Designing a minibinder against a sugar dehydrogenase dimerisation domain

The surface this binder covers runs along a helix with exposed nonpolar side chains, through the loop and strand after it, and onto a second helix and a histidine-bearing stretch. It belongs to a UDP-glucose/GDP-mannose dehydrogenase dimerisation domain-containing protein from Candidatus Falkowbacteria. Every structure and outcome here comes from a computational prediction of the interface, and none is measured.

Target sequence: MVGYPVDNEEYKKRAQEILDVLPSSPLNFICKSKEAELIKYASNCFLFLKVIYANIFYDLARKEGSDWQKIKTGLSADPRIGTSHLNPVHASGTDISTGRGAGGNCFIKDFAALRLYAEELGIDTLSLDFLKIAESKNIDLLKNSDKDLDLIQKIYGDI

Starting binder, 84 residues: SGMEIIVELYNTGLIWIEIYIGDEAIALVLMQVDNAEEIVEKFVEKVKEVFKDFNVKIEVEEHKVDDDESYLEIRIKIRPKGEN

The predicted pose of the binder on its target:
């Protein structure tokens, strides 16, 4: 059975036609597949780290008797930081999770994939250790709150 | 292989659009706008118009990110007619 043949230039031309309906944006460019993949991982993994950071300060606030919501509000008011992913609890998918940590298949899988890829490429030891420690912290948060235990087993095996 | 378009429409007004031919990403769009829902609706309708002579399959799934943030994932798979 033979499909309709369409070359890449026809797809690119039609892609431009659909993109032309969009208003101007700060990011609208053609890039290599590797570049697009890395941008996507960089974005997701930064949001993952924001959840970890929020959990650290949630614990700090609890230890000193401070109001986490006031701390979160103050942090979220800084446009350089952004408002998203500043919760100790991160829900993913169609259901709300109640446990602490960066949850869901995308975040857990993507951070593990980035760490493995960084290791394969041979980045410096301190950078790799940073990724591993952040990953270990999130696993600890998820386990301690019984969140995504099946995903942890699937992605990391017998931890 | 064909073409795939992934749109993430956040309730915060953030829009991500990725366009792939096979495994190769050919476009990445990121914008923060007030009328994001209207923009995405017009975009999806334009995709249907431009590719009306193709097989276009659209799947929509809602994802919750935290207590007050969610996004719609709109996955559009485009294939030439006559696939097996």
């Amino acid at each position: 059975m033979v499909g309709y043949p369409v070359d890449n230039e026809e797809y690119k031309k039609r892609a431009q036609e659909i993109l032309d309906v969009l208003p101007s944006s700060p990011l609208n460019f053609i890039c290599k597949s590797k570049e697009a993949e890395l941008i996507k991982y960089a974005s997701n993994c930064f949001l993952f780290l924001k959840v970890i950071y929020a959990n650290i300060f949630y614990d700090l606030a609890r230890k000193e008797g401070s109001d986490w919501q006031k701390i979160k509000t103050g942090l979220s008011a800084d446009p350089r930081i952004g408002t998203s992913h500043l919760n100790p609890v991160h829900a993913s998918g169609t259901d709300i999770s109640t446990g602490r940590g960066a949850g869901g298949n995308c975040f857990i899988k993507d951070f593990a994939a980035l760490r493995l890829y960084a290791e394969e490429l041979g980045i410096d030891t301190l950078s790799l250790d940073f990724l591993k420690i952040a990953e270990s912290k999130n696993i600890d948060l998820l386990k301690n709150s019984d969140k995504d235990l099946d995903l942890i087993q699937k992605i990391y095996g017998d931890i | 292989s064909g073409m795939e378009i992934i749109v993430e429409l956040y309730n915060t007004g953030l829009i991500w659009i990725e366009i792939y031919i096979g495994d190769e990403a050919i476009a990445l769009v990121l914008m923060q706008v007030d009328n994001a829902e209207e923009i995405v609706e017009k975009f999806v309708e334009k995709v249907k118009e431009v590719f009306k002579d193709f097989n276009v399959k659209i799947e929509v799934e809602e994802h919750k990110v935290d207590d007050d943030e969610s996004y719609l994932e709109i996955r559009i798979k485009i294939r030439p007619k006559g696939e097996n």

Each variant is built on the best design so far, called the template, and compared with it. Edits always refer to binder residues.

1. Consider M31->L and V50->I. Strand residue M31 rests on target L22, P23 and S25, while helix residue V50 meets target R14, E17 and I18. Predicted affinity is neither raised nor lowered, so the template stays. Both replacements keep the same partners, as suits conservative nonpolar swaps.

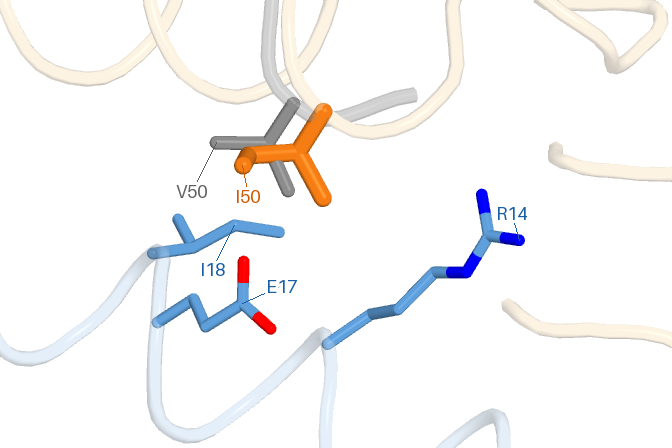
V50->I beside target R14, E17 and I18, with the old side chain gray, the new one orange and the target's residues blue. Each close-up shows one of several predicted models, with close polar atoms joined by dashes; some don't hold up in repeat predictions, and the text doesn't count them.

2. Next come I21->V, L30->M and V50->A. Strand residue I21 touches target N8 and Y11, L30 pairs its backbone with target L27, and V50 lies on the target helix. In the model, the edits seem to leave complex formation unaffected, and none is kept. V21 retains only target Y11, and M30 preserves the pairing. A50 loses its packing but keeps a backbone hydrogen bond to target R14, suggesting that its side chain matters little here.

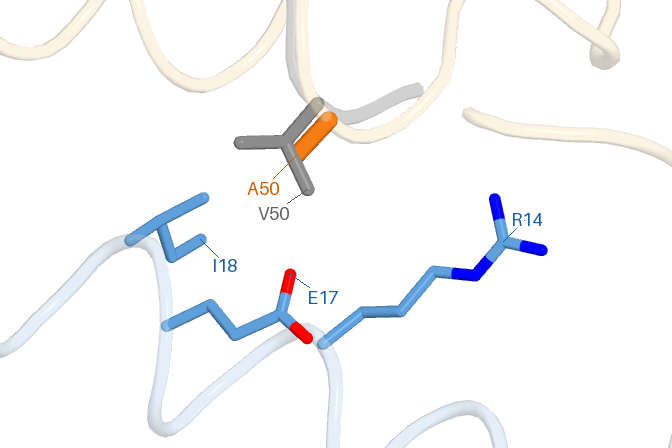
V50->A with target R14, E17 and I18.

3. E24->W changes a strand residue touching target S33, and P80->E a loop residue touching target V6. The variant likely ranks alongside the template in predicted binding and is set aside. W24 lies against target Y4 and K32 and makes a backbone hydrogen bond to S33, but E80 only grazes target Y11, and binder F54 leaves target V6. Gains and losses may cancel.

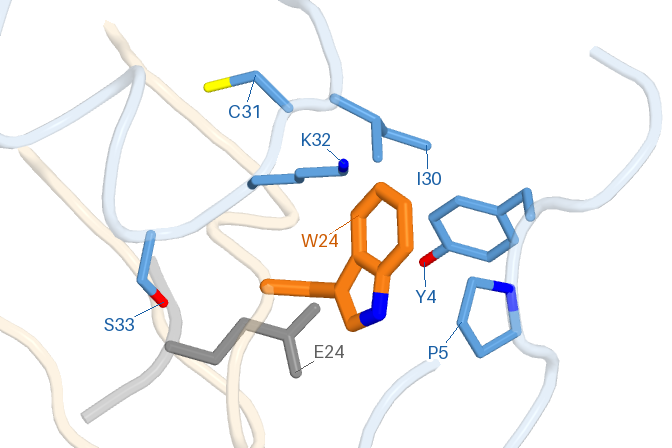
E24->W with target Y4, P5 and I30 through S33.

4. This variant combines three strand edits, Y20->F, M31->L and K64->Y. Y20 has no stable partner, M31 covers target L22, P23 and S25, and K64 touches target I96 while bonding backbone to backbone with G93. In silico, the edits should raise affinity, and all three enter the template. Y64 keeps those contacts and adds target S92, while binder E61 and H63 reach target T94. F20 remains unengaged and L31 retains only target P23. Aromatic packing at 64 is a plausible source of the gain, though it is not isolated.

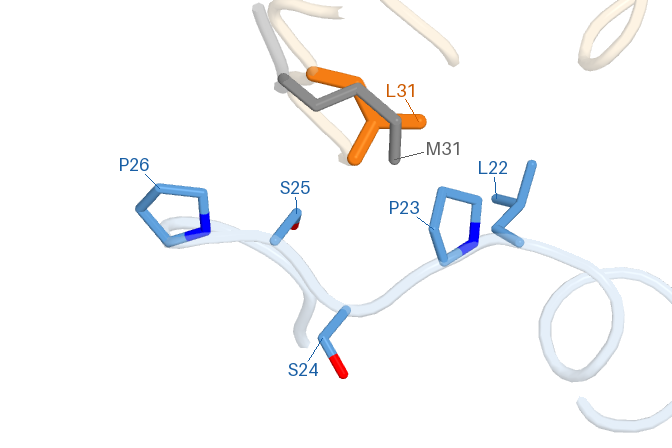
M31->L beside target L22 through P26.

5. The edits are I21->K, I26->E and K46->R. I21 sits on target Y11 and K12, strand residue I26 skims target K12, A15, C31 and K32, and helix residue K46 lies over target I18 and V21. This variant is predicted to be a worse binder, and the template stands. R46 keeps its partners and K21 hydrogen-bonds to target N8, but E26 makes only glancing contact. Placing charges at two nonpolar positions may cost more than the new bond returns.

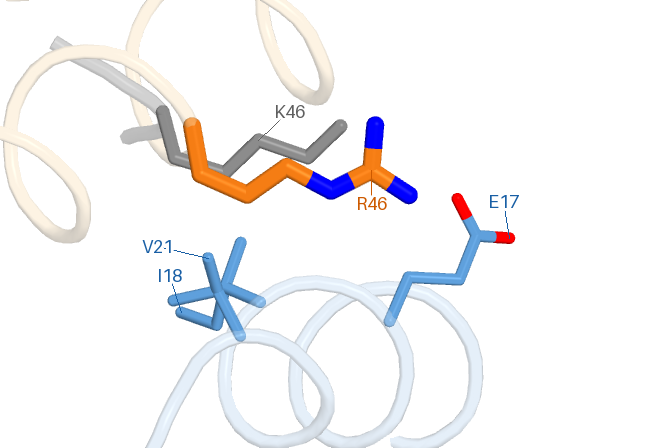
K46->R with target E17, I18 and V21.

6. Consider L28->G, V29->L and Y64->R. Loop residue L28 touches target A36 and I39, strand residue V29 touches target L22, and Y64 rests on target S92 and I96. Predicted affinity is lowered, so the edits are dropped. G28 has no side chain to pack, L29 shifts to target L19, and R64 keeps only the backbone bond to target G93. Lost packing at two sites is the likely cause.

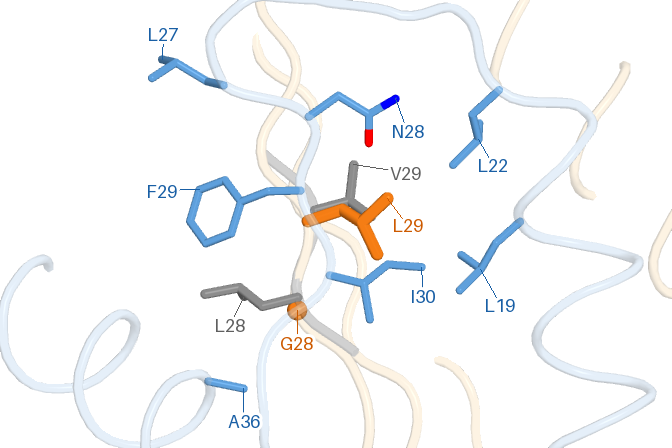
L28->G and V29->L with target L19, L22, L27 through I30, and A36.

7. F51->I alters a helix residue lying on target Y11 and R14, and E62->D a strand residue that brushes target T94. The pair seems to disfavor complex formation in the model and is discarded. I51 scarcely reaches the target, D62 has no stable contact, and binder I19 and K46 both lose target I18. Since E62 contributes little contact, the missing aromatic ring is the likelier explanation.

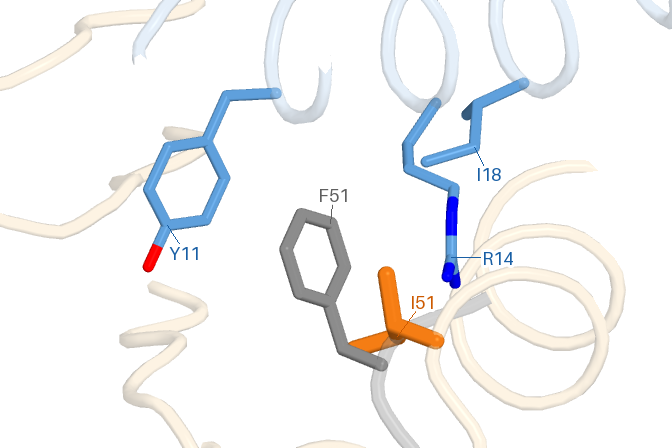
F51->I with target Y11, R14 and I18.

8. Now take W16->S, I19->W and L28->V. On one strand, W16 covers target K40 and S43 and I19 fits against target A15, I18 and L19; L28 meets target A36 and I39. The variant likely ranks far below the template in predicted binding and is rejected. The model cannot place it reliably, so its contacts are unknown. Removing one large ring while crowding another into a snug site could spoil the fit.

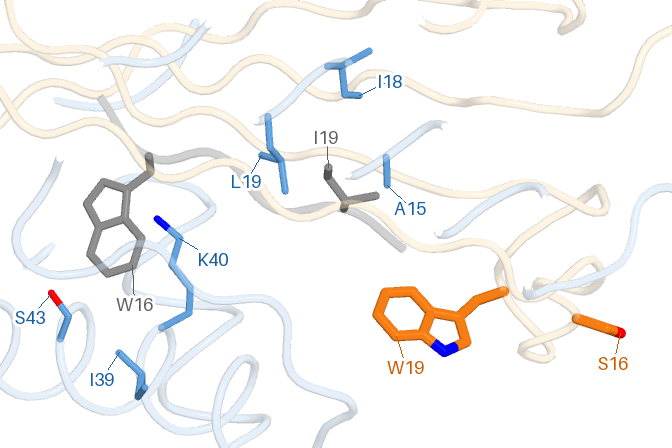
I19->W and W16->S, laid onto the template's pose, with target A15, I18, L19, I39, K40 and S43.

9. This variant carries L28->D, F43->G and F54->Y. L28 contacts target A36 and I39, helix residue F43 covers target I18, V21 and L22, and loop residue F54 meets target V6, Y11 and R14. In silico, these edits should lower affinity, and the template is unchanged. Y54 keeps its partners, but D28 retains only target A36 and G43 loses contact. Glycine probably uncovers a hydrophobic patch and may loosen the binder's helix, while aspartate suits a nonpolar site poorly.

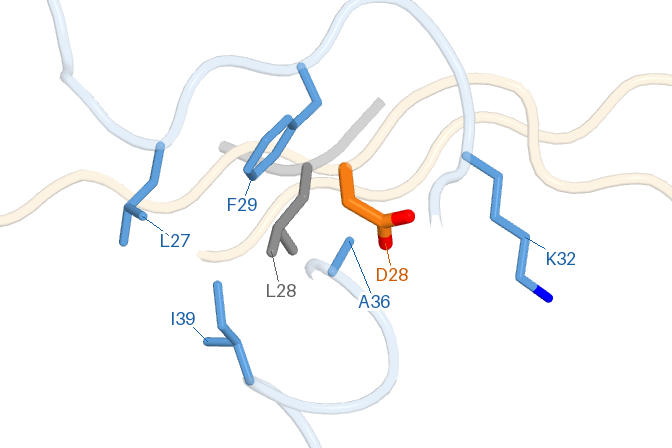
L28->D with target L27, F29, K32, A36 and I39.

10. A27->M enlarges a loop residue that grazes target L19 and C31, and E61->R reverses a strand charge touching target T94. The variant is predicted to be as good a binder as the template, which stays. M27 reaches target A15, L19 and K32, but R61 draws away from target T94 and binder I19 loses target I18. The added packing may simply replace other contacts.

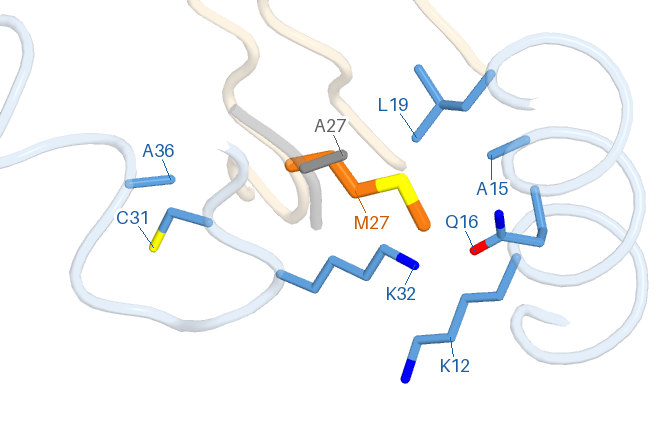
A27->M with target K12, A15, Q16, L19, C31, K32 and A36.

11. Consider E24->W, E69->D and P80->E. E24 now has no stable partner, strand residue E69 brushes target S84 and H85, and P80 touches target V6. Predicted affinity is raised, and this becomes the template. W24 spreads over target P5, V6, C31 and K32, with a backbone bond to S33, and binder F20 and D23 also engage target S33. D69 hydrogen-bonds to target H85 and H90, while E80 makes little contact. The edits at 24 and 80 were neutral in variant 3, which points toward D69, but the changed template could also let W24 help.

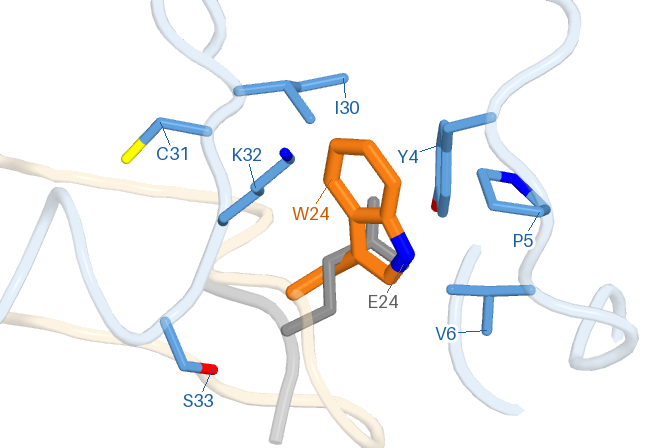
E24->W, with the old binder laid onto the new pose, beside target Y4 through V6 and I30 through S33.

12. Next are L28->P and V50->I. L28 now touches target F29, and V50 still meets target R14, E17 and I18. The edits seem to favor complex formation in the model, and both are carried forward. P28 adds target I39, binder F20 reaches target E37, and the backbone of binder G22 bonds to target S33. I50 has the same partners as valine, so proline, perhaps by stiffening the loop, is the likelier contributor, though it is never tested alone.

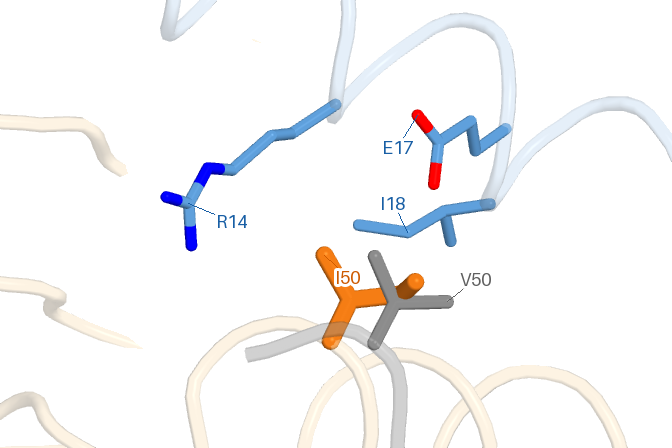
V50->I against target R14, E17 and I18.

13. F20->M replaces a ring now lying on target S33, A36 and E37, and I50->L reshapes the side chain on target R14, E17 and I18. The variant likely ranks below the template in predicted binding and is not kept. M20 only skims its site, and L50 packs against target E17 alone, keeping its backbone bond to R14. Because alanine was tolerated at 50 earlier, losing the ring seems the more probable cause.

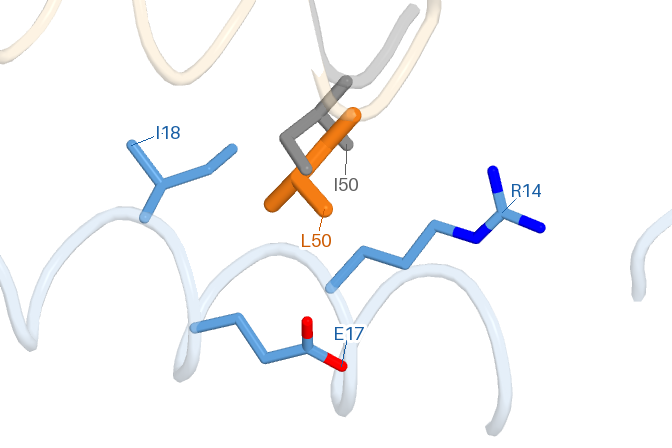
I50->L with target R14, E17 and I18.

14. Here the edits are E18->F, A27->L and L31->Y. Strand residue E18 grazes target A36 and K40, A27 pairs its backbone with target F29, and L31 touches target L22. In silico, they should lower affinity, so the template remains. F18 gains target K40 and L27 gains target I39, but Y31 loses contact and binder W16 leaves target K40 and S43. The bulkier side chains may displace packing that already works.

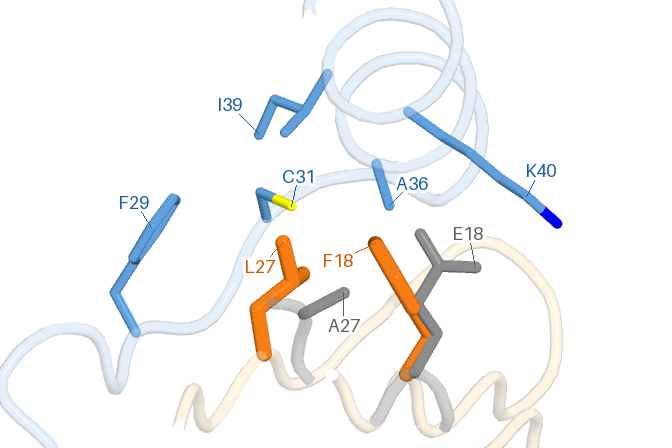
A27->L and E18->F with target F29, C31, A36, I39 and K40.

15. Take E8->K, F20->I and D69->L. Strand residue E8 forms a salt bridge with target K40, F20 covers target S33, A36 and E37, and D69 hydrogen-bonds to target H85. This variant is predicted to be a far worse binder and is discarded. K8 loses the bridge and may repel the target lysine, L69 cannot replace the hydrogen bond, and I20 hardly reaches target S33. Any of these could contribute.

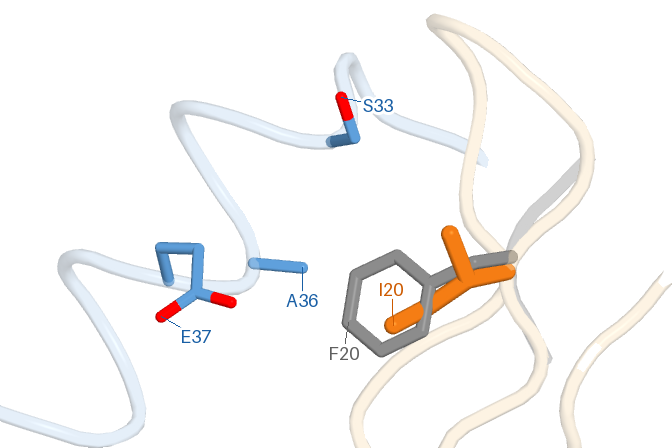
F20->I with target S33, A36 and E37.

16. Consider the strand edits V29->T, L30->F and I78->R. V29 touches target L19, L30 has no stable partner, and I78 brushes target Y11. Predicted affinity is greatly lowered, and the template holds. T29 moves to target P26 and bonds to the backbone of target L27, while F30 and R78 make little contact. Binder M3 loses target Y11 and A15, and binder W16 loses target I39. These shifts do not clearly explain so large a drop; arginine might disturb the binder's core.

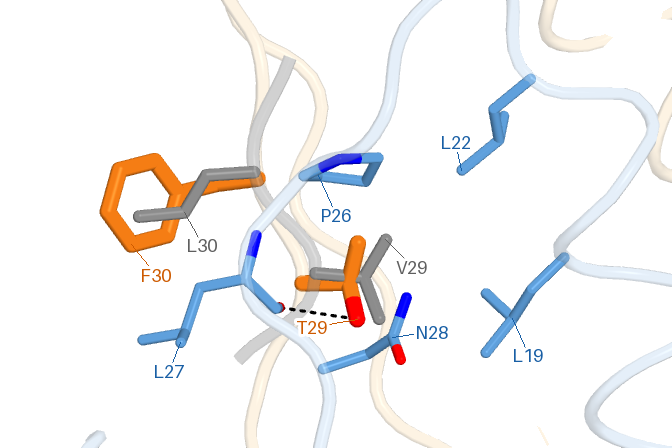
V29->T and L30->F with target L19, L22 and P26 through N28.

17. L31->T changes the residue on target L22, and I39->Y a helix residue on target P23. In the model, the pair seems to strongly disfavor complex formation, and it is rejected. No trustworthy arrangement of the complex emerges. A small polar group and a bulky ring may both fit this nonpolar corner badly, but their effects cannot be separated.

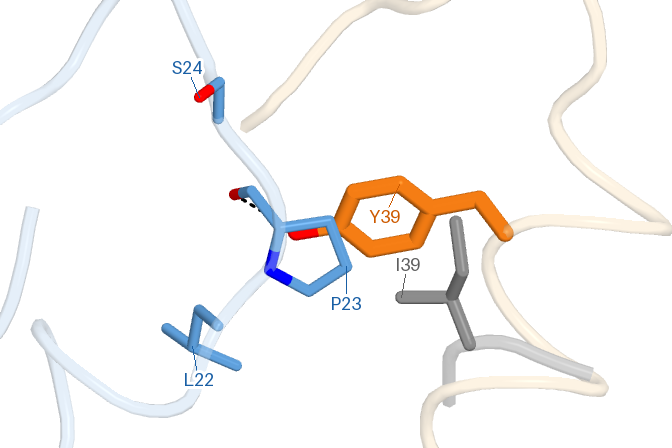
I39->Y with target L22, P23 and S24.

The best design is variant 12, which is predicted to bind far better than the start and has a confidently modelled interface. It carries Y20->F, E24->W, L28->P, M31->L, V50->I, K64->Y, E69->D and P80->E.

Final sequence: SGMEIIVELYNTGLIWIEIFIGDWAIAPVLLQVDNAEEIVEKFVEKVKEIFKDFNVKIEVEEHYVDDDDSYLEIRIKIREKGEN

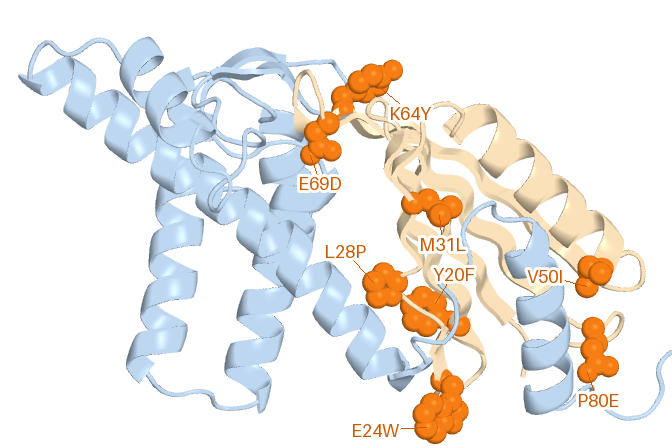
The final complex, with the target pale blue, the binder pale orange and side chains that differ from the start as orange spheres.

The predictions favor a binder that covers the target's Y11 to P23 stretch with nonpolar side chains: aromatic rings at binder positions 43, 51 and 54, and aliphatic groups at 19, 21, 29, 31 and 39. Position 50 is more forgiving. Around target F29 to S43, they favor backbone pairing supported by binder F20, W24 and P28, with W16 over the second helix. At the histidine-bearing stretch they favor binder Y64 on target I96 and an acidic D69 beside target H85, while binder E8 complements target K40.

Since edits come in groups, these individual preferences are inferences. The predictions argue against stripping rings from packed sites, putting charges on nonpolar patches, removing the acids that face target K40 and H85, and forcing bulky residues into places that smaller ones already fill.